The binder covers a surface of the DNA-directed RNA polymerase subunit omega from Planctomycetota where a helix bearing charged and hydrophobic side chains lies beside a short strand and neighbouring loops. The binder is a 114-residue nanobody, numbered sequentially along its chain rather than by an antibody scheme. All structures and binding effects described here are computational predictions, not experimental measurements.

Target sequence: MIEALKSDEIVNKVGGRFKLTALIQKRMLELMDGARPLIERDDRMTDLEVVIQEVLQDKLTIDYAASGLAEPE

Starting nanobody: QVQLVESGGGLVQVGGSLRLSCVVSGSIFGENWIGWYRQAPGKRREMVADIASDDTILYAGSVKGRFTISRDNAKKTSYLQMNNVKPEDTGVYYCRLQAGGVYWGQGTQVTVSS

Predicted complex (target, then binder):
Amino acid sequence: MIEALKSDEIVNKVGGRFKLTALIQKRMLELMDGARPLIERDDRMTDLEVVIQEVLQDKLTIDYAASGLAEPE
Amino acid sequence: QVQLVESGGGLVQVGGSLRLSCVVSGSIFGENWIGWYRQAPGKRREMVADIASDDTILYAGSVKGRFTISRDNAKKTSYLQMNNVKPEDTGVYYCRLQAGGVYWGQGTQVTVSS
């Protein structure tokens, strides 16, 4: 189990668990279609781990002003 | 049935600006995301910017603060405003729609010259 999914940090960064789930589904589909990972990926990482790291490393970012969500601290 | 047509590509100087447009035509089923990908020669397609039906906006970190995605639902058009362009922004820019399925445009070339 990916430890980052157990904390509020990534949920707060994305703006909620429902939005996090939707983001993961979207991004995993893109990676399965051959999109370039936005982070340095080794062959041991699952697509899920890649998506989590893309978010945590700010390689995939969310514009909270346009989405109407409060900015995370 | 669904068609995506990109326009606005071309030659732009480093530090310059360019605006890309993507017009969606046909019947759309279950729209979730419309966005932009790019592909440099010899590299895989990478996500640039995406906007969800609830107006959530995503950017690749490499373009955040320089590029802005928007849409006009009345015109069924997505826009990518590219500012302060860099040589690494060179590539073919594709519009992508996720709506019951995945649809791609044919792409528009953006070339950043020094």

In the starting design, which is the first lead, CDR2 pairs its backbone with target T61 and D63 and extends side chains toward target K19, L23 and K26. The framework meets target E30 and R36, and CDR3 also reaches E30.

## Mutant 1

T56->N + R96->Y is predicted to weaken binding greatly. In the current lead, binder T56 hydrogen-bonds to target K19, and binder R96 forms a salt bridge with target E30. Tyrosine cannot supply that charge, but the mutant has no reliable modelled pose, so the cause is uncertain.

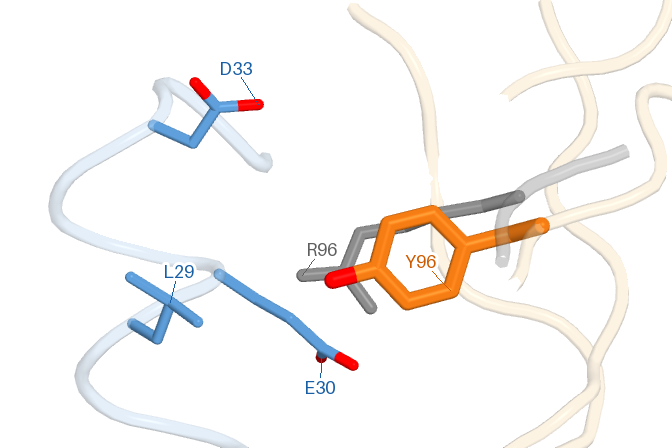
R96->Y near target L29, E30 and D33, with the old side chain in gray, the new one in orange and target residues in blue. In every panel, a dashed line is a polar contact in that particular model; only those that persist from model to model count as bonds in the text.

## Mutant 2

With T56->I + L58->M, the nanobody is less likely to bind, by the model. Isoleucine lacks the hydroxyl that bonds to target K19, while flexible methionine replaces a leucine nestled against target L23, K26, L60 and I62. The new contacts cannot be placed with confidence.

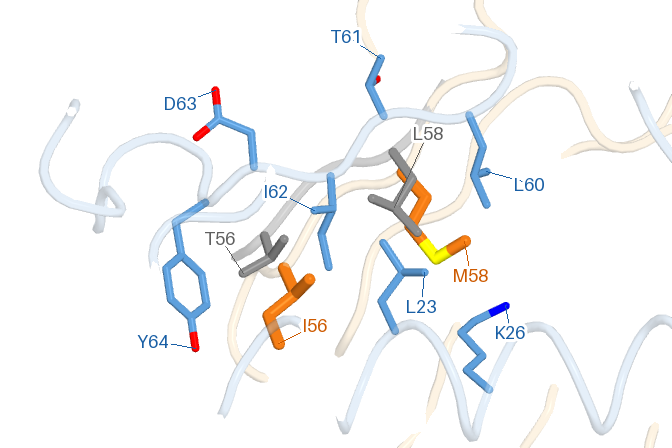
L58->M and T56->I with target L23, K26 and L60 through Y64.

## Mutant 3

D50->T + T56->G is expected to be a much weaker binder. The swaps remove both the charge that pairs binder D50 with target K26 and the hydroxyl that reaches target K19. Leaving these lysines without their partners may be costly, although no dependable pose confirms it.

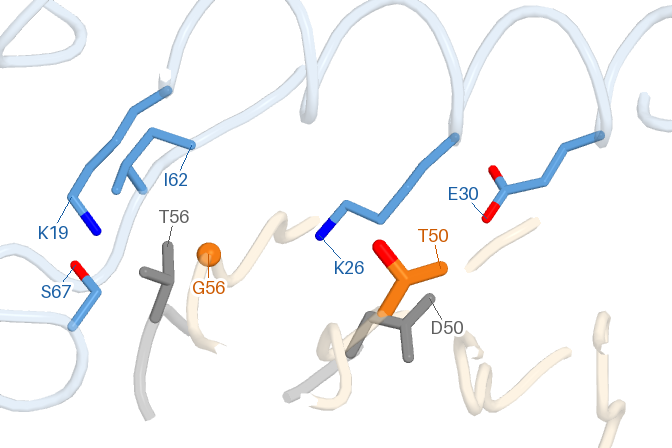
T56->G and D50->T with target K19, K26 and E30.

## Mutant 4

D54->G + R96->N is predicted to impair binding. The salt bridges from binder D54 to target K19 and from binder R96 to target E30 disappear, and neither replacement holds a lasting contact. Binder L58 also leaves target K26. A new salt bridge between binder R45 and target D33 apparently does not compensate.

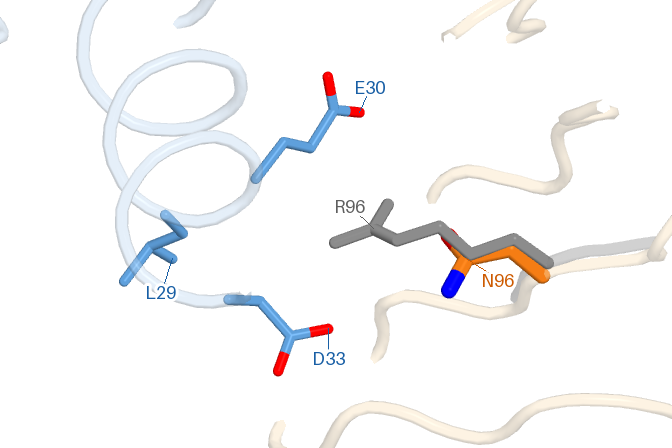
R96->N beside target L29, E30 and D33.

## Mutant 5

By the model, W33->D + L58->G is far less likely to bind. Binder W33 normally rests on target K26, and binder L58 lies between the target's helix and strand. Removing so much nonpolar bulk probably hollows out the interface, but the mutant's pose is unresolved.

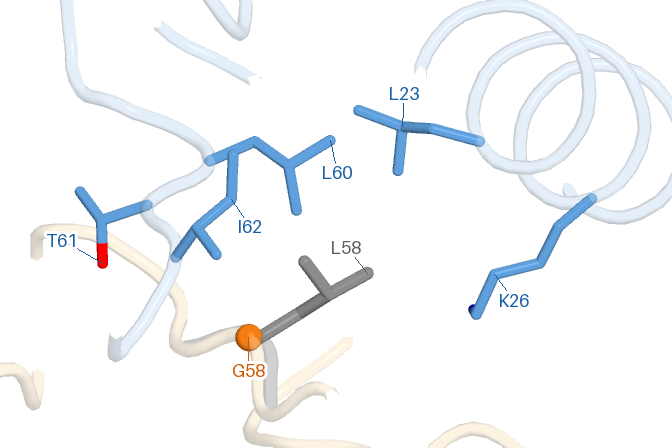
L58->G laid onto the earlier design's pose, among target L23, K26, L60, T61 and I62.

## Mutant 6

D54->E + Y59->F is predicted to be harmful. The first swap lengthens the acid paired with target K19, and the second removes the hydroxyl from a ring lying against target D63. Both are conservative, and without a trustworthy pose the contacts do not explain the decline.

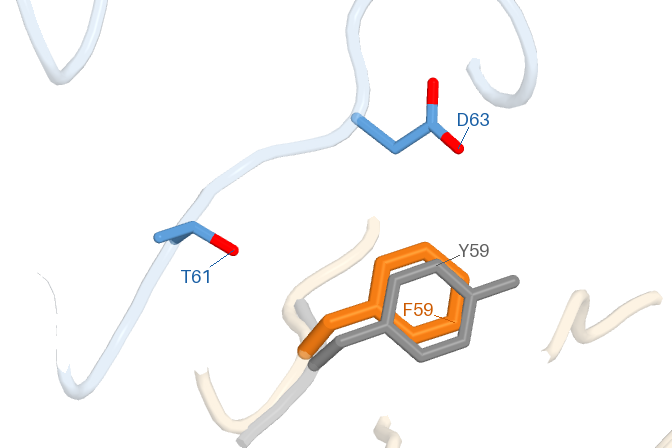
Y59->F next to target T61 and D63.

## Mutant 7

Y59->M + R96->P is predicted to be harmless but brings no gain, so the starting design remains the current lead. Binder M59 keeps the backbone hydrogen bonds to target T61 but no longer leans on target D63. Binder P96 gives up target E30, and binder L58 loses target K26 and L60. The arginine's salt bridge thus seems dispensable here, though it is unclear why these losses cost so little.

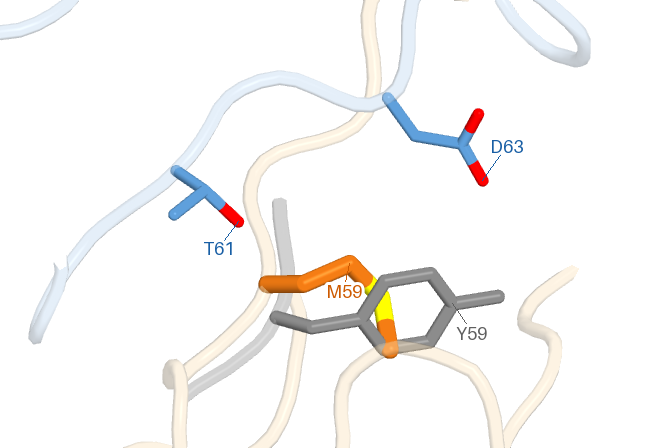
Y59->M next to target T61 and D63.

## Mutant 8

T56->Y + R96->H is predicted to strengthen binding greatly and becomes the current lead. Where threonine only hydrogen-bonds to target K19, binder Y56 lies against target K19, I62 and L69 and bonds to the backbone of target V14. Its ring appears to fill a nonpolar recess while its hydroxyl finds a polar partner.

Binder H96 stays against target E30 without the salt bridge, and an arginine no longer sits near the like charge of target K26. Binder I57 gains a backbone hydrogen bond to target S67, and binder Q98 meets target K26. Either swap may contribute.

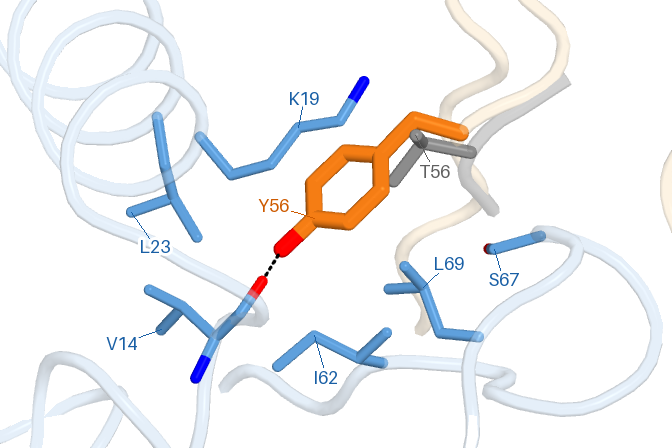
T56->Y among target V14, K19, L23, I62, S67 and L69.

## Mutant 9

Adding D50->S + Y59->L is predicted to improve binding, and both swaps pass into the current lead. Binder S50 replaces the salt bridge to target K26 with a hydrogen bond, plausibly satisfying the lysine without repelling nearby target E30. Binder L59 retains the tyrosine's backbone bonds to target T61 and its contact with target D63, while binder L58 slips off target I62. The effects of the two swaps are not separated.

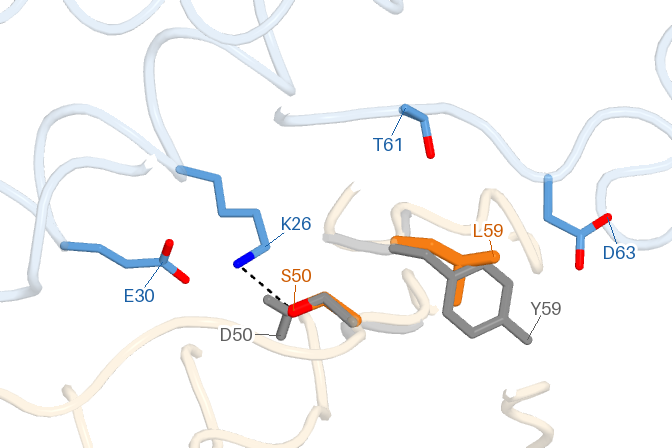
Y59->L and D50->S with target K26, E30, T61 and D63.

## Mutant 10

L58->G + L59->V is predicted to impair binding severely. Glycine leaves nothing to fill the space among target L23, K26 and L60, whereas valine could in principle keep the backbone bonds to target T61. No reliable pose emerges, but the result echoes mutant 5, which also carries L58->G.

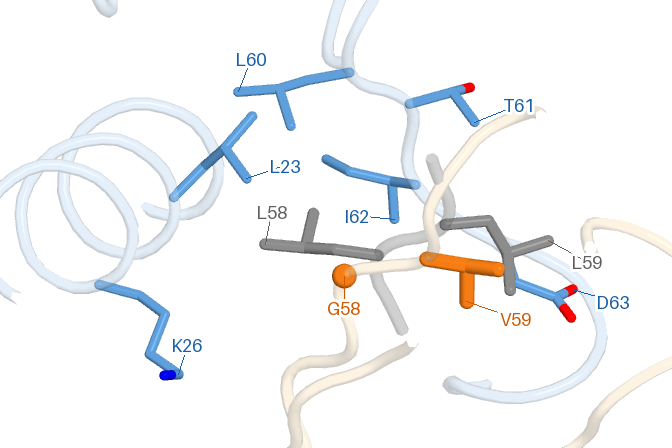
L59->V and L58->G with target L23, K26 and L60 through D63.

## Mutant 11

The nanobody carrying Y56->I + L59->Y is expected to be a far weaker binder. Binder I56 only grazes target A22, abandoning the ring's contacts, whereas binder Y59 makes the same contacts as leucine. The salt bridge from binder D54 to target K19 and the bond from binder I57 to target S67 also go. The emptied recess is the likelier cause.

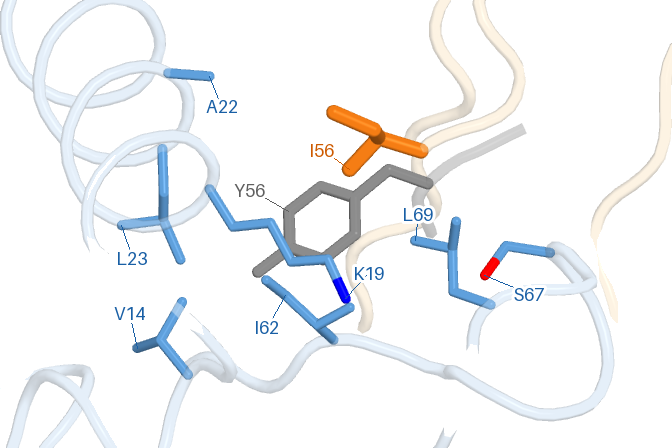
Y56->I among target V14, K19, A22, I62 and L69.

## Mutant 12

D55->Q + Y56->L makes the nanobody much less likely to bind, by the model. Binder position 55 merely brushes target A66 and S67 either way. Binder L56 still touches target K19 and I62 but misses L69 and cannot bond to V14, suggesting that hydrophobicity alone is insufficient. Binder D54 also loses its salt bridge, and binder H96 leaves target E30.

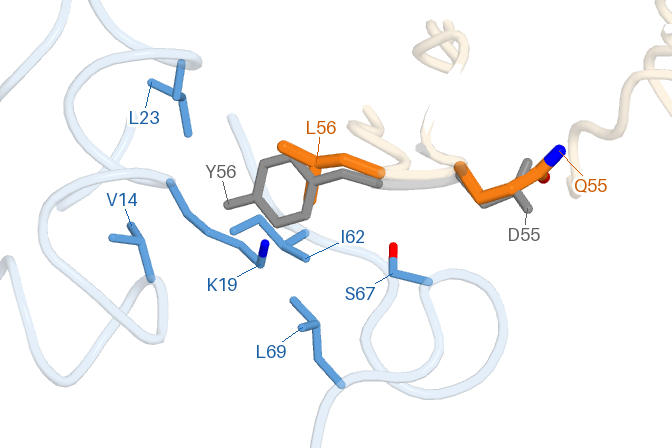
Y56->L and D55->Q with target V14, K19, I62, S67 and L69.

## Mutant 13

Y56->D + L58->I is predicted to be very harmful. A short acid replaces the ring lying against target K19, I62 and L69, and isoleucine shifts the branching of the side chain facing target L23 and L60. Burying a charge may be unfavourable even near a lysine, but the pose is too uncertain to tell.

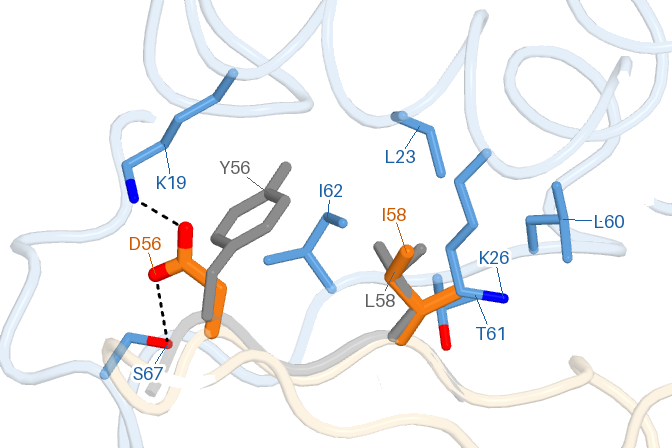
L58->I and Y56->D with target K19, L23, K26, L60 and I62.

## Mutant 14

Binding is predicted to weaken sharply with D54->Q + L59->E. Binder Q54 loses the salt bridge to target K19, and binder E59 keeps its backbone bonds but brings a negative charge close to target D63. Binder Y56 also shifts, leaving target V14, I62 and L69 to bond with the backbone of K19. Poorer charge matching and the displaced ring probably both matter.

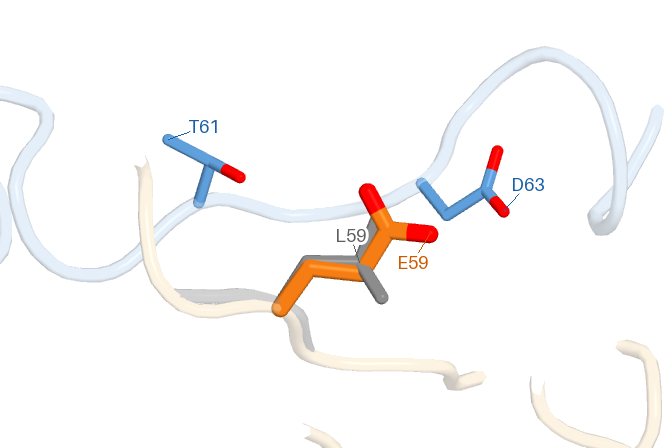
L59->E next to target T61 and D63.

## Mutant 15

D55->W + L58->F is expected to give a much weaker binder. Binder W55 remains at the margin, and binder F58 touches the same target L23, K26 and L60 as leucine. The larger ring may disturb its neighbours: target K26 trades its hydrogen bond with binder S50 for bonds with binder H96 and Q98, and H96 comes away from target E30.

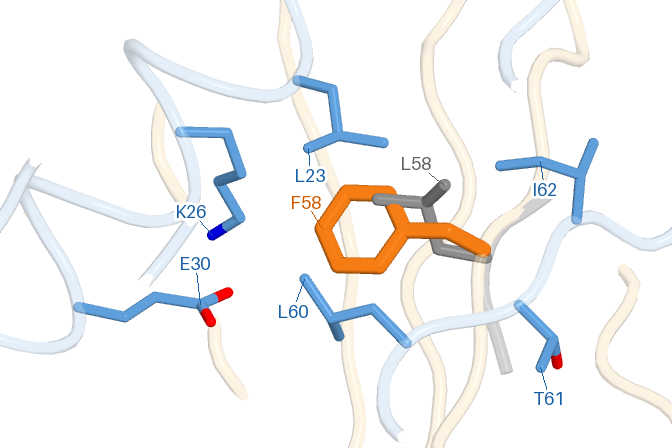
L58->F among target L23, K26, E30, L60 and I62.

## Mutant 16

Y56->T + G100->S is predicted to impair binding greatly. Binder T56 recovers its original hydrogen bond to target K19 but lacks the ring's packing and its bond to target V14. Binder position 100 has no stable target contact before or after, which points to the loss of tyrosine as the main cause.

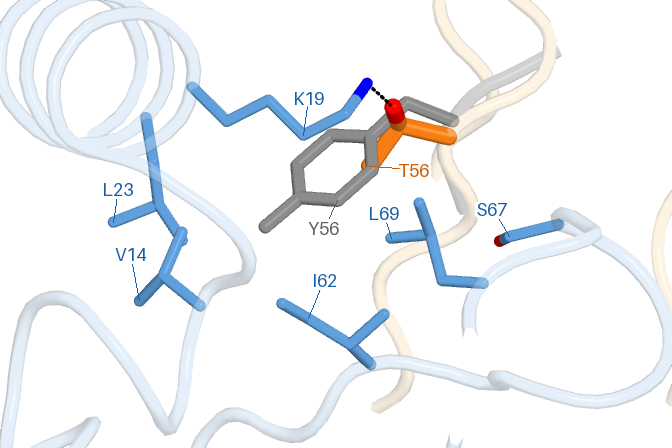
Y56->T among target V14, K19, I62 and L69.

## Mutant 17

With W33->E + L59->N, the model finds the nanobody far less likely to bind. In the current lead, binder W33 covers target A22 and K26, and binder L59 rests on target D63. Both replacements are polar and offer less packing surface, but no confident placement shows which matters more.

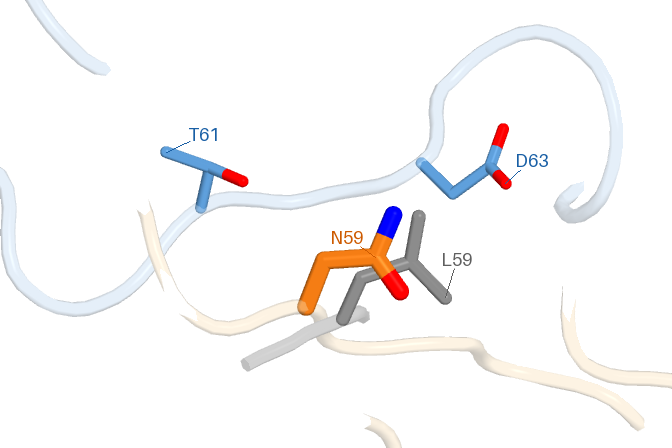
L59->N next to target T61 and D63.

## Mutant 18

W33->E + D55->L is predicted to be highly harmful. Binder D55 only skims target A66 and S67, so suspicion falls on removing the tryptophan from target A22 and K26. An acid might seem suited to that lysine, yet every mutant with one at binder position 33 lacks a reliable pose, although each also carries a second swap.

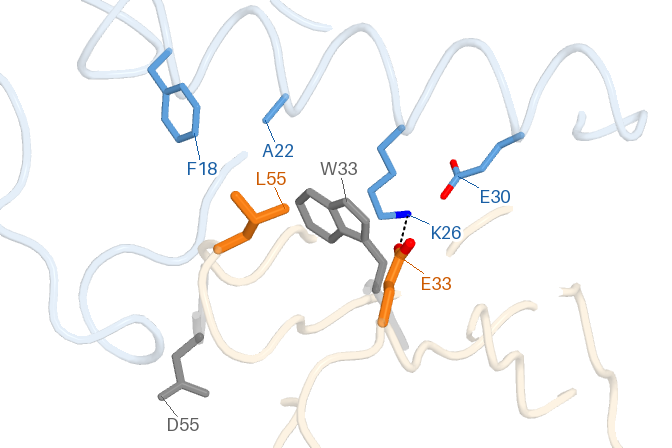
W33->E and D55->L with target F18, A22, K26 and E30.

## Mutant 19

I57->V + Q98->I is expected to be a stronger binder and becomes the current lead. Binder V57 preserves the backbone bonds to target D63 and S67 and the packing against D63 and A66. Binder Q98 touches target K26 and L29, whereas I98 lies on target L29 and E30. A nonpolar partner may suit L29 better, though neither swap is tested alone.

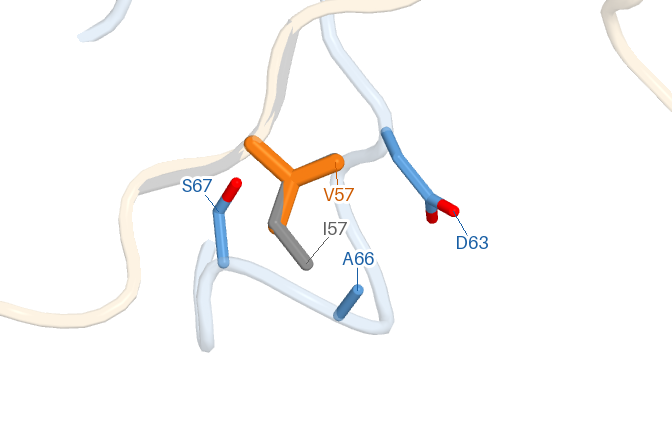
I57->V beside target D63, A66 and S67.

## The final design and the target's preferences

Mutant 19 is the best design overall. It carries D50->S + T56->Y + I57->V + Y59->L + R96->H + Q98->I, has a confidently modelled interface, and is predicted to bind much more strongly than the starting nanobody.

Final sequence: QVQLVESGGGLVQVGGSLRLSCVVSGSIFGENWIGWYRQAPGKRREMVASIASDDYVLLAGSVKGRFTISRDNAKKTSYLQMNNVKPEDTGVYYCHLIAGGVYWGQGTQVTVSS

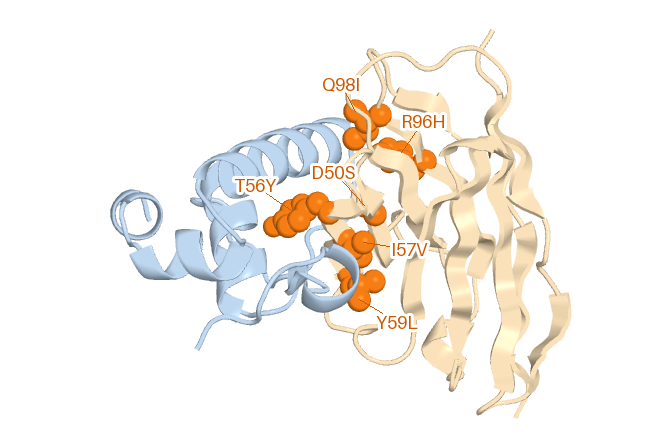
The whole final complex, with the target in pale blue, the binder in pale orange and side chains that differ from the start as orange spheres.

The predictions favor an interface centred on CDR2. Binder position 56 does best with tyrosine, which spans target K19, I62 and L69 and bonds to the backbone of V14. Binder position 58 does best with leucine, fitted against target L23, K26 and L60, while binder W33 covers target A22 and K26. Binder positions 57 and 59 pair with the target through their backbones and accommodate modest hydrophobic side chains. Unchanged framework residues, including binder Y37 and E46, hold target E30 and R36.

Charge preferences appear to be local. The favored designs keep binder D54 opposite target K19, but meet the neighbouring, oppositely charged target K26 and E30 with serine at binder position 50 and histidine at 96. The best also sets binder I98 against target L29. Since all swaps come in pairs, the cautions are inferences: the predictions argue against replacing binder Y56 with smaller or aliphatic residues, shrinking or reshaping binder L58, removing the charge of binder D54, and placing acids at binder positions 33, 56 or 59.